Nanobody variants against a Campylobacter thiamin biosynthesis protein

One leucine on a helix of the target, a thiamin biosynthesis protein from Campylobacter, meets all three binding loops of the starting nanobody. Around it lie other hydrophobic side chains and a strand bearing lysines. Every structure and binding outcome here is a computer prediction, not a measurement.

The target sequence: MLEVSLNGKILKLEYDMSVQEFLASLGFDMKFIALERDGEILAKTNWQDTMMSGGKRYEVVEFVGGG

The starting binder: QVQLQESGGGLVQPGSSLRLSCAASGFTFEKYIMAWVRQAPGKGPEWVSSIAAKPFIEWYATSVKGRFSISRDNPSKTLYLQMNSLRPEDSAVYYCARQLSFLSELLLDYRGQGTQVTVSS

Here is the predicted structure of the unmutated complex.
Amino acid sequence: MLEVSLNGKILKLEYDMSVQEFLASLGFDMKFIALERDGEILAKTNWQDTMMSGGKRYEVVEFVGGG
Amino acid sequence: QVQLQESGGGLVQPGSSLRLSCAASGFTFEKYIMAWVRQAPGKGPEWVSSIAAKPFIEWYATSVKGRFSISRDNPSKTLYLQMNSLRPEDSAVYYCARQLSFLSELLLDYRGQGTQVTVSS
């Protein structure tokens, strides 16, 4: 069981999951977001192979898409 | 048609526990973030807790963290709130709600009729 911060909210995760699984569970459209972990951009190409880490601070930013 | 029906409220003494239930129908329950919000007399709605569909990810308002526990049973389309160590300030009508986005707990497109919780000595 892990606790992580996402956009200032403390989330309780019942089990280990990848970054991709985590973002999908929360209903994000992956195409239009960026993710930081402790102030570093976490590239989308790494989301499937990167596990959520307890005690880390995550920030998700939504892009306003260009038409 | 989306329907949400809360139950399990009551009048209890401080320190007591209650378990609220919410029966959902008319939508694909397991695809949505579900939330509990509450509203005390003369106040605006206050978000209490949310739970993602899968994997289980939960989060809580500071005022209830450690005392309340949100859960869901996707096969039975039921949302729960276990409320322990109840305090008078927890008195409110509690609503089950469908949350559209993690980014805003105020983006709630449907809620039920509510169930009254009153904590008084």

That leucine is the target's L26. Residues are numbered sequentially along each chain, not by an antibody scheme. Each variant is made from the running best, initially the starting binder.

What do W59I and L103F do to binding? They are predicted to impair it. In the binder's CDR2, isoleucine keeps the target's L11 but trades L26 for K9, while phenylalanine in CDR3 adds the target's V60 to F28 and E62. Hydrogen bonds from the binder's backbone to the target's S25 also disappear. Losing tryptophan's broad ring may be the cost, though neither substitution is tested alone.

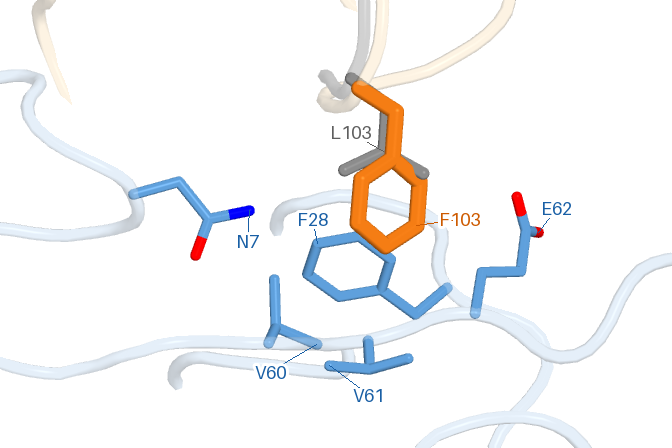
L103F near the target's F28, V60 and E62, with the old side chain gray, the new one orange and target residues blue. Throughout, dashed lines are the polar contacts of just the one model drawn; some don't hold up in repeat predictions, and the text doesn't count them.

Is E58T an upgrade over the running best? Yes, it is a predicted upgrade, and it is carried forward. Both residues form a backbone hydrogen bond with the target's K12, but glutamate puts a negative charge beside the target's E14. Neutral threonine probably relieves that repulsion. The binder's F56 and Y60 also settle against the target's Y15 and K12, respectively, although the bonds to its S25 are lost.

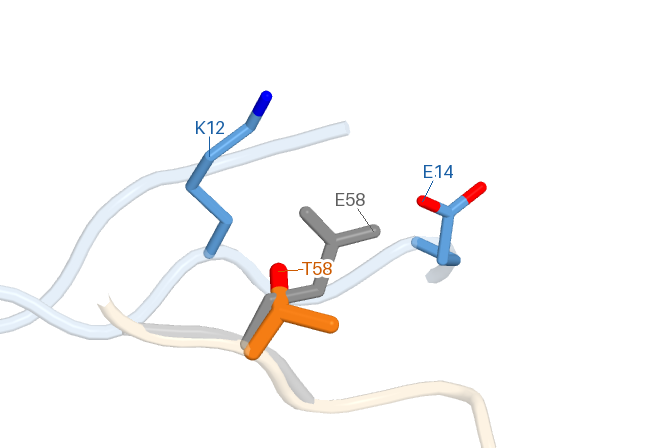
E58T beside the target's K12 and E14.

Can I order F102I without worrying about losing binding? No, binding is expected to drop. The CDR3 phenylalanine spans the target's L6, K9, L11, L26 and F28, and isoleucine no longer reaches L6 or K9. Its branched shape may fit this patch less well.

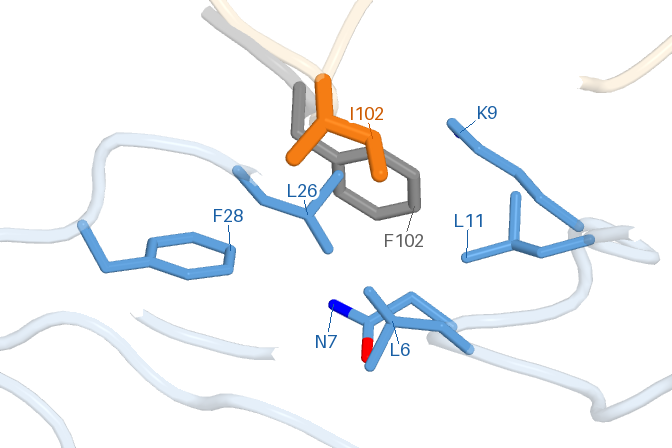
F102I among the target's L6, K9, L11, L26 and F28.

If E30D and F102P were the only differences from the running best, would binding remain the same? Yes, about the same in the prediction, so neither is kept. Binder position 30 has no steady contact either way. Proline touches only the target's L26 and F28, but the neighboring binder L103 gains contact with the target's N7 and a backbone hydrogen bond to its K9, which may compensate.

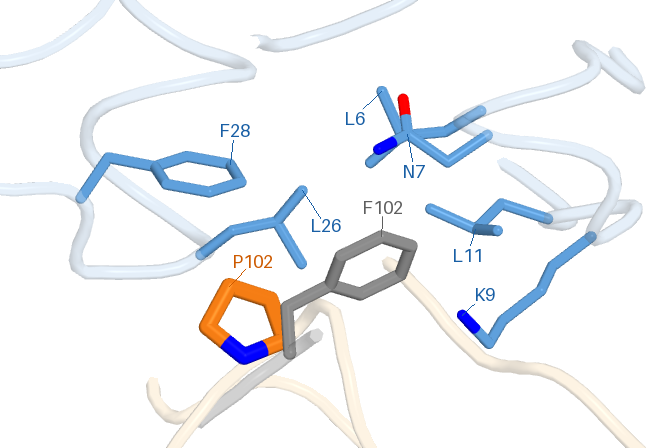
F102P with the target's N7, K9, L26 and F28.

Can the K54Y, E105K variant out-bind the running best? No, it is predicted to fall far short. Beforehand, the binder's K54 only grazes the target's S25, while its E105 forms a salt bridge with the target's K9. The variant cannot be placed reliably, so its contacts are unknown. Turning that attraction into repulsion is a plausible cause, but the tyrosine could contribute.

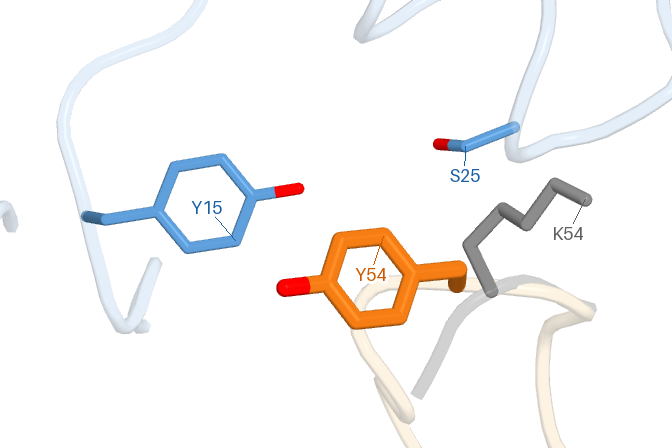
K54Y near the target's Y15 and S25.

What happens to binding with T58N and L103A? Modelled binding weakens. Asparagine keeps the backbone bond to the target's K12, rests against that residue and adds a hydrogen bond to its E14. Alanine, however, gives up leucine's hold on the target's F28 and E62 and merely brushes K9. The lost packing seems the likelier cause.

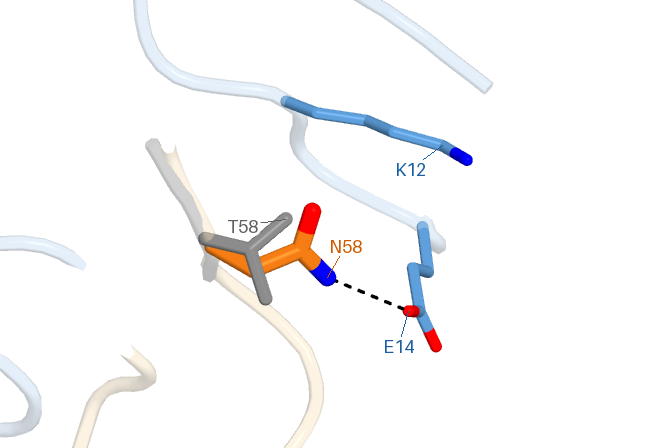
T58N next to the target's K12 and E14.

Is E30D alone an upgrade? No, it is computed to be a sideways move. Neither acidic side chain at this CDR1 position touches the target steadily, and a new contact between the binder's W59 and the target's K9 brings no evident benefit.

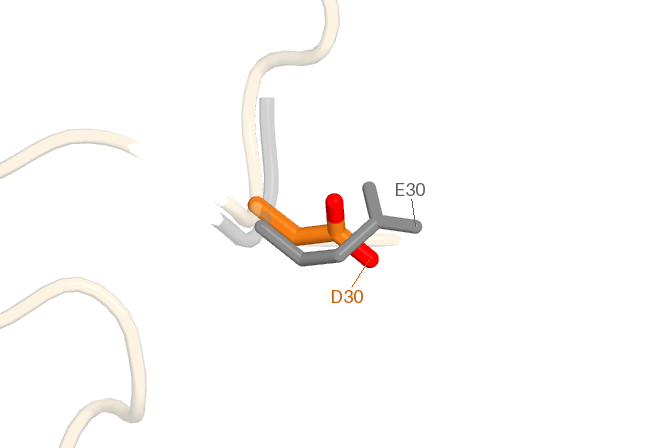
E30D, with no target residue close enough to draw.

Can I order L106M without risking binding? Yes, predicted binding holds steady, and the running best stays as it is. One hydrophobic side chain replaces another at a CDR3 position where neither makes lasting contact with the target.

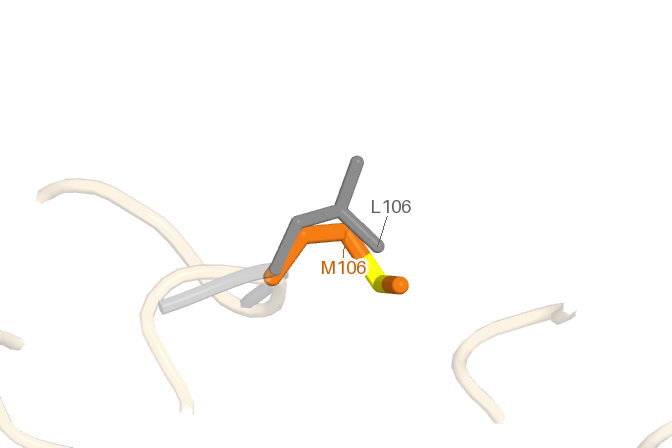
L106M, with no target residue within drawing range.

If S104N were the only difference, would binding remain the same? Yes, it is expected to stay about level, and the substitution is set aside. Serine and asparagine can both form hydrogen bonds, but neither finds a steady target partner from this spot in CDR3.

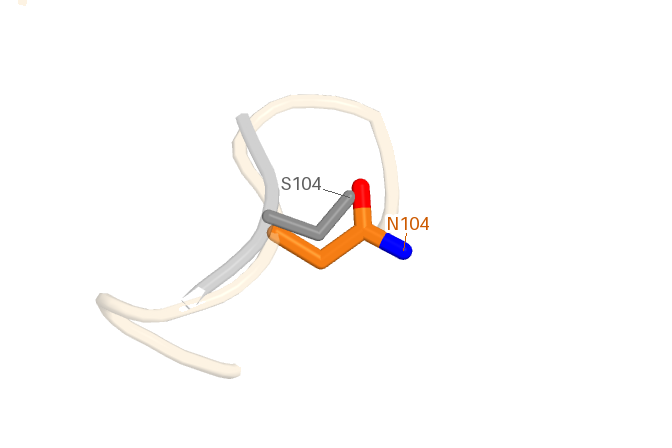
S104N, with no target residue near enough to show.

Can a variant with A52V, K54I and F56M out-bind the running best? No, it falls short in the prediction. Within CDR2, valine presses on the target's S25 where alanine skimmed S25 and L26, and binder position 54 remains marginal. Methionine keeps the backbone bond to the target's E14 but loses the ring's contact with Y15. Packing gained elsewhere does not rescue the variant, and no single substitution can be blamed.

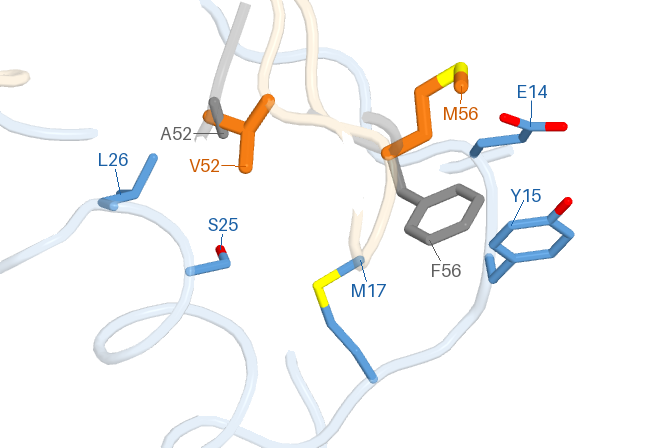
F56M and A52V near the target's E14, Y15, S25 and L26.

What do F102P, S104N and L106M do together? They leave predicted binding essentially unchanged, so the running best stands. Proline again covers only the target's L26 and F28, the binder's L103 again reaches the target's N7, and the other two positions make no steady contact. Since proline touches less than isoleucine did yet appears tolerated, coverage alone cannot explain binder position 102.

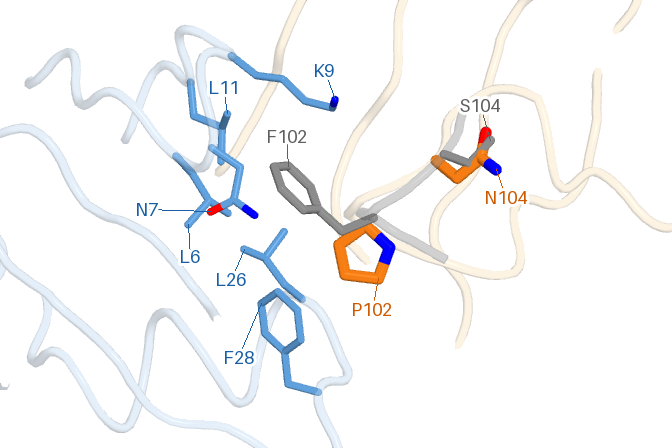
F102P and S104N with the target's N7, K9, L26 and F28.

Is F102P with E105P an upgrade? No, it is a large predicted downgrade. The binder's P102 makes the same reduced contacts as before. Its P105 still touches the target's K9 but has no charge for the salt bridge. Because F102P is tolerated in other company, suspicion falls on the missing bridge, or on the strain of a second proline in the loop.

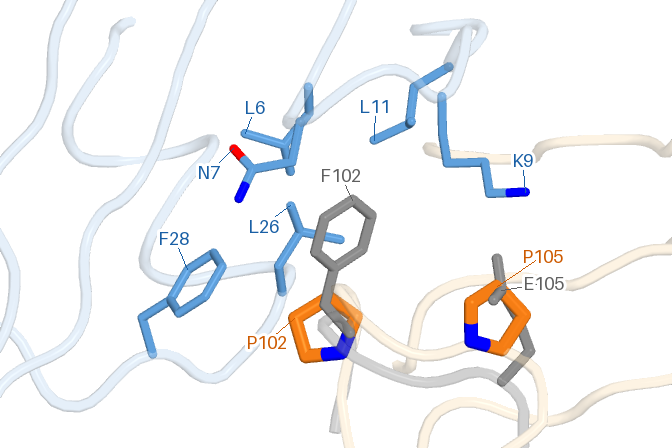
F102P and E105P near the target's K9, L11, L26 and F28.

Can I order F56Y without fear of losing binding? Yes, binding is expected to hold, though the substitution is not adopted. Tyrosine keeps the backbone bond to the target's E14 and lies against E14 and Y15 as phenylalanine does. Its hydroxyl appears to add nothing.

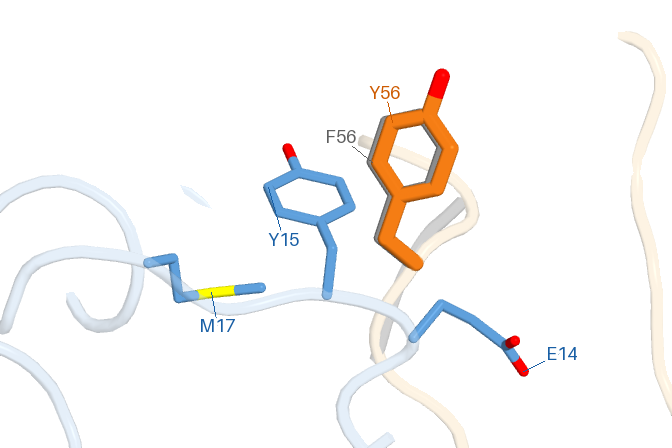
F56Y beside the target's E14, Y15 and M17.

If A52G and F102L were the only differences, would binding stay the same? No, it is predicted to decrease. Glycine loses alanine's faint touch on the target's L26, and leucine keeps the phenylalanine's partners except the target's L11. The binder's Y60 and E105 also lose packing against the target's K12 and K9, respectively. These small losses may add up, despite gains elsewhere.

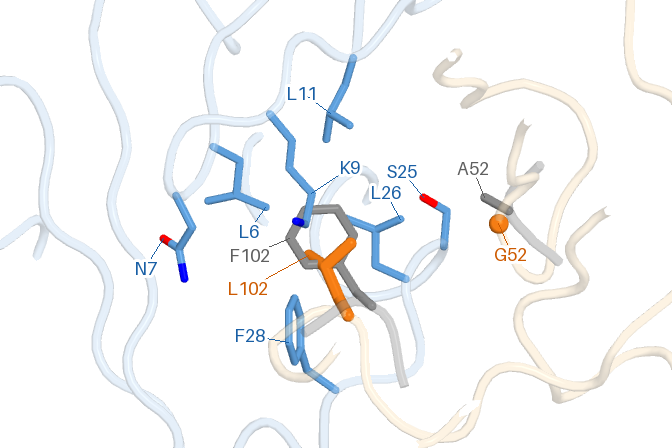
F102L and A52G among the target's L6, L11, S25, L26 and F28.

Can the F56R, I57M, L103I variant out-bind the running best? No, its computed binding falls short. Arginine loses the target's Y15, and methionine keeps the target's L13, F22 and L26 but misses L11 and M17. The binder's I103 retains leucine's partners, while the salt bridge from its K65 to the target's E3 disappears. A poorer hydrophobic fit in CDR2 is one possible reason.

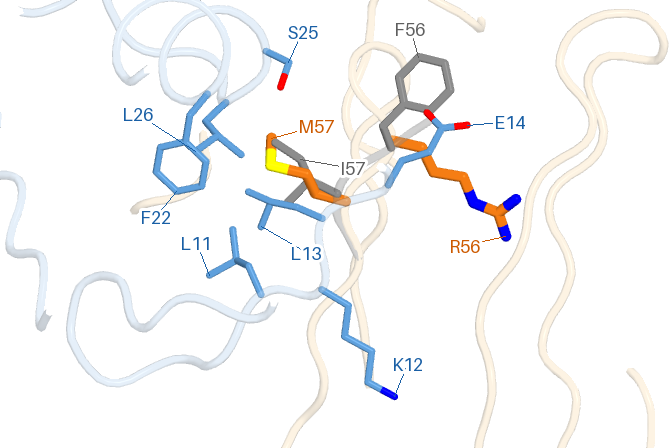
I57M and F56R with the target's L11, L13, E14, F22 and L26.

What do P55G and F102P do to binding? They are predicted to enhance it, and both join the running best. Glycine, like the proline it replaces, only grazes the target's E14, and the new CDR3 proline narrows its contacts to the target's L26 and F28. The contacts do not explain the gain. Earlier F102P variants did no better than tie, so glycine may help by letting CDR2 relax, but it is not tested alone.

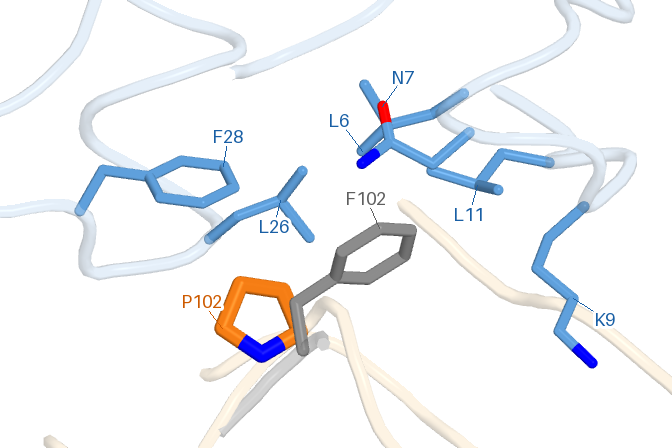
F102P near the target's L6, L11, L26 and F28.

Is the combination of F56A, S104N and L106M an upgrade? Yes, it is a modelled upgrade, and all three are carried forward. Alanine keeps the backbone bond to the target's E14 and the contact with Y15, shedding only the packing against E14. The other two still lack steady contacts and were neutral earlier. That hints that a small residue suits the loop beside the binder's new G55.

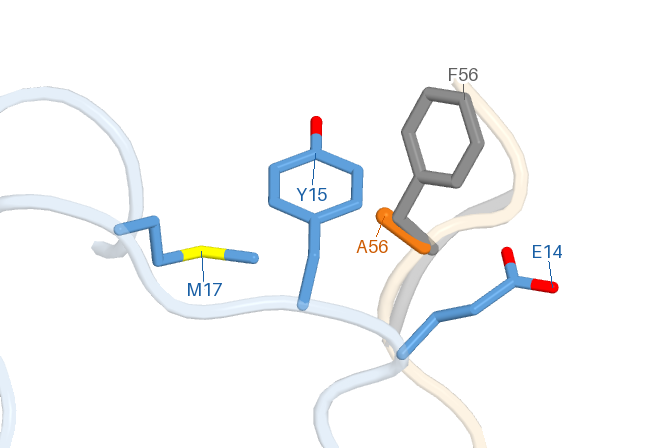
F56A next to the target's E14, Y15 and M17.

Can I order I57T without worrying about binding? No, binding is expected to drop sharply. Isoleucine nestles among the target's L11, L13, M17, F22 and L26, whereas threonine reaches only L11. Smaller and polar, it probably leaves this hydrophobic pocket underfilled and offers a hydroxyl where there is little to pair with it.

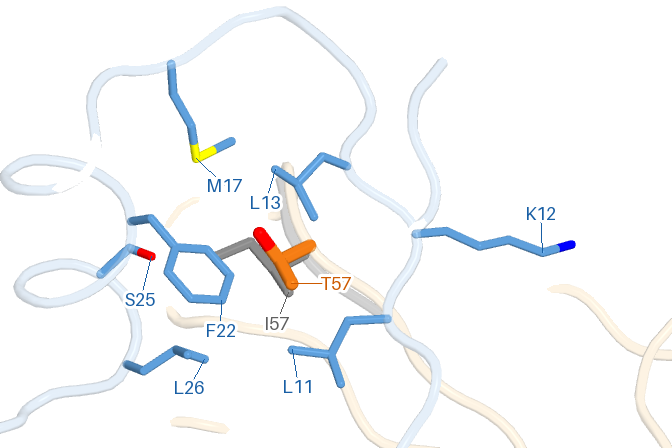
I57T among the target's L11, L13, M17, F22 and L26.

If E30D, A56P and N104S were the only differences, would binding remain the same? No, predicted binding would decrease. Binder positions 30 and 104 have no steady contacts, and proline retains alanine's backbone bond to the target's E14 and its contact with Y15. The contacts offer no explanation, though proline may constrain CDR2 unfavorably.

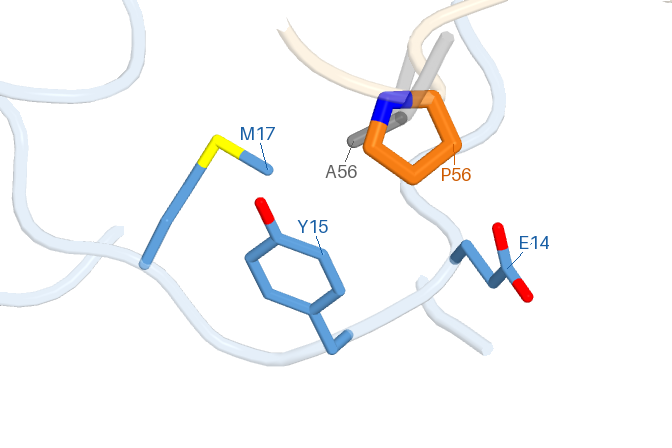
A56P beside the target's E14, Y15 and M17.

The best design overall carries P55G, F56A, E58T, F102P, S104N and L106M. It is predicted to bind far better than the start, with a confidently modelled interface.

Its sequence: QVQLQESGGGLVQPGSSLRLSCAASGFTFEKYIMAWVRQAPGKGPEWVSSIAAKGAITWYATSVKGRFSISRDNPSKTLYLQMNSLRPEDSAVYYCARQLSPLNEMLLDYRGQGTQVTVSS

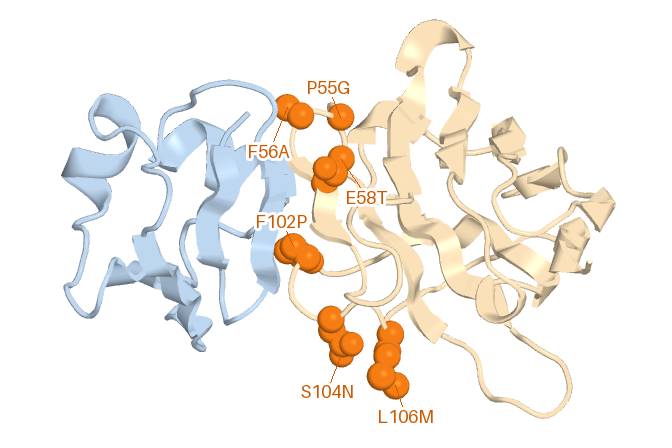
The whole final complex, with the target pale blue, the binder pale orange and side chains that differ from the start as orange spheres.

What does this target want from a binder? The predictions favor isoleucine at binder position 57, filling the pocket beside the target's L26, flanked by backbone bonds from binder positions 56 and 58 to the target's E14 and K12. In that loop they favor neutral threonine at 58 and the small glycine and alanine pair at 55 and 56. The best design also keeps W59 against the target's L11 and L26, with framework residues Y60 and K65 meeting the target's K12 and E3.

In the binder's CDR3, the predictions favor glutamate at 105 for the target's K9 and leucine at 103 against the target's F28. Binder position 102 accepts phenylalanine or proline, while variants with isoleucine or leucine there fare worse. Conservative changes at binder positions 30, 104 and 106 matter little alone. They argue against a small polar residue at 57, a negative charge at 58 and, less certainly because those substitutions came with others, proline at 56 or loss of the acid at 105.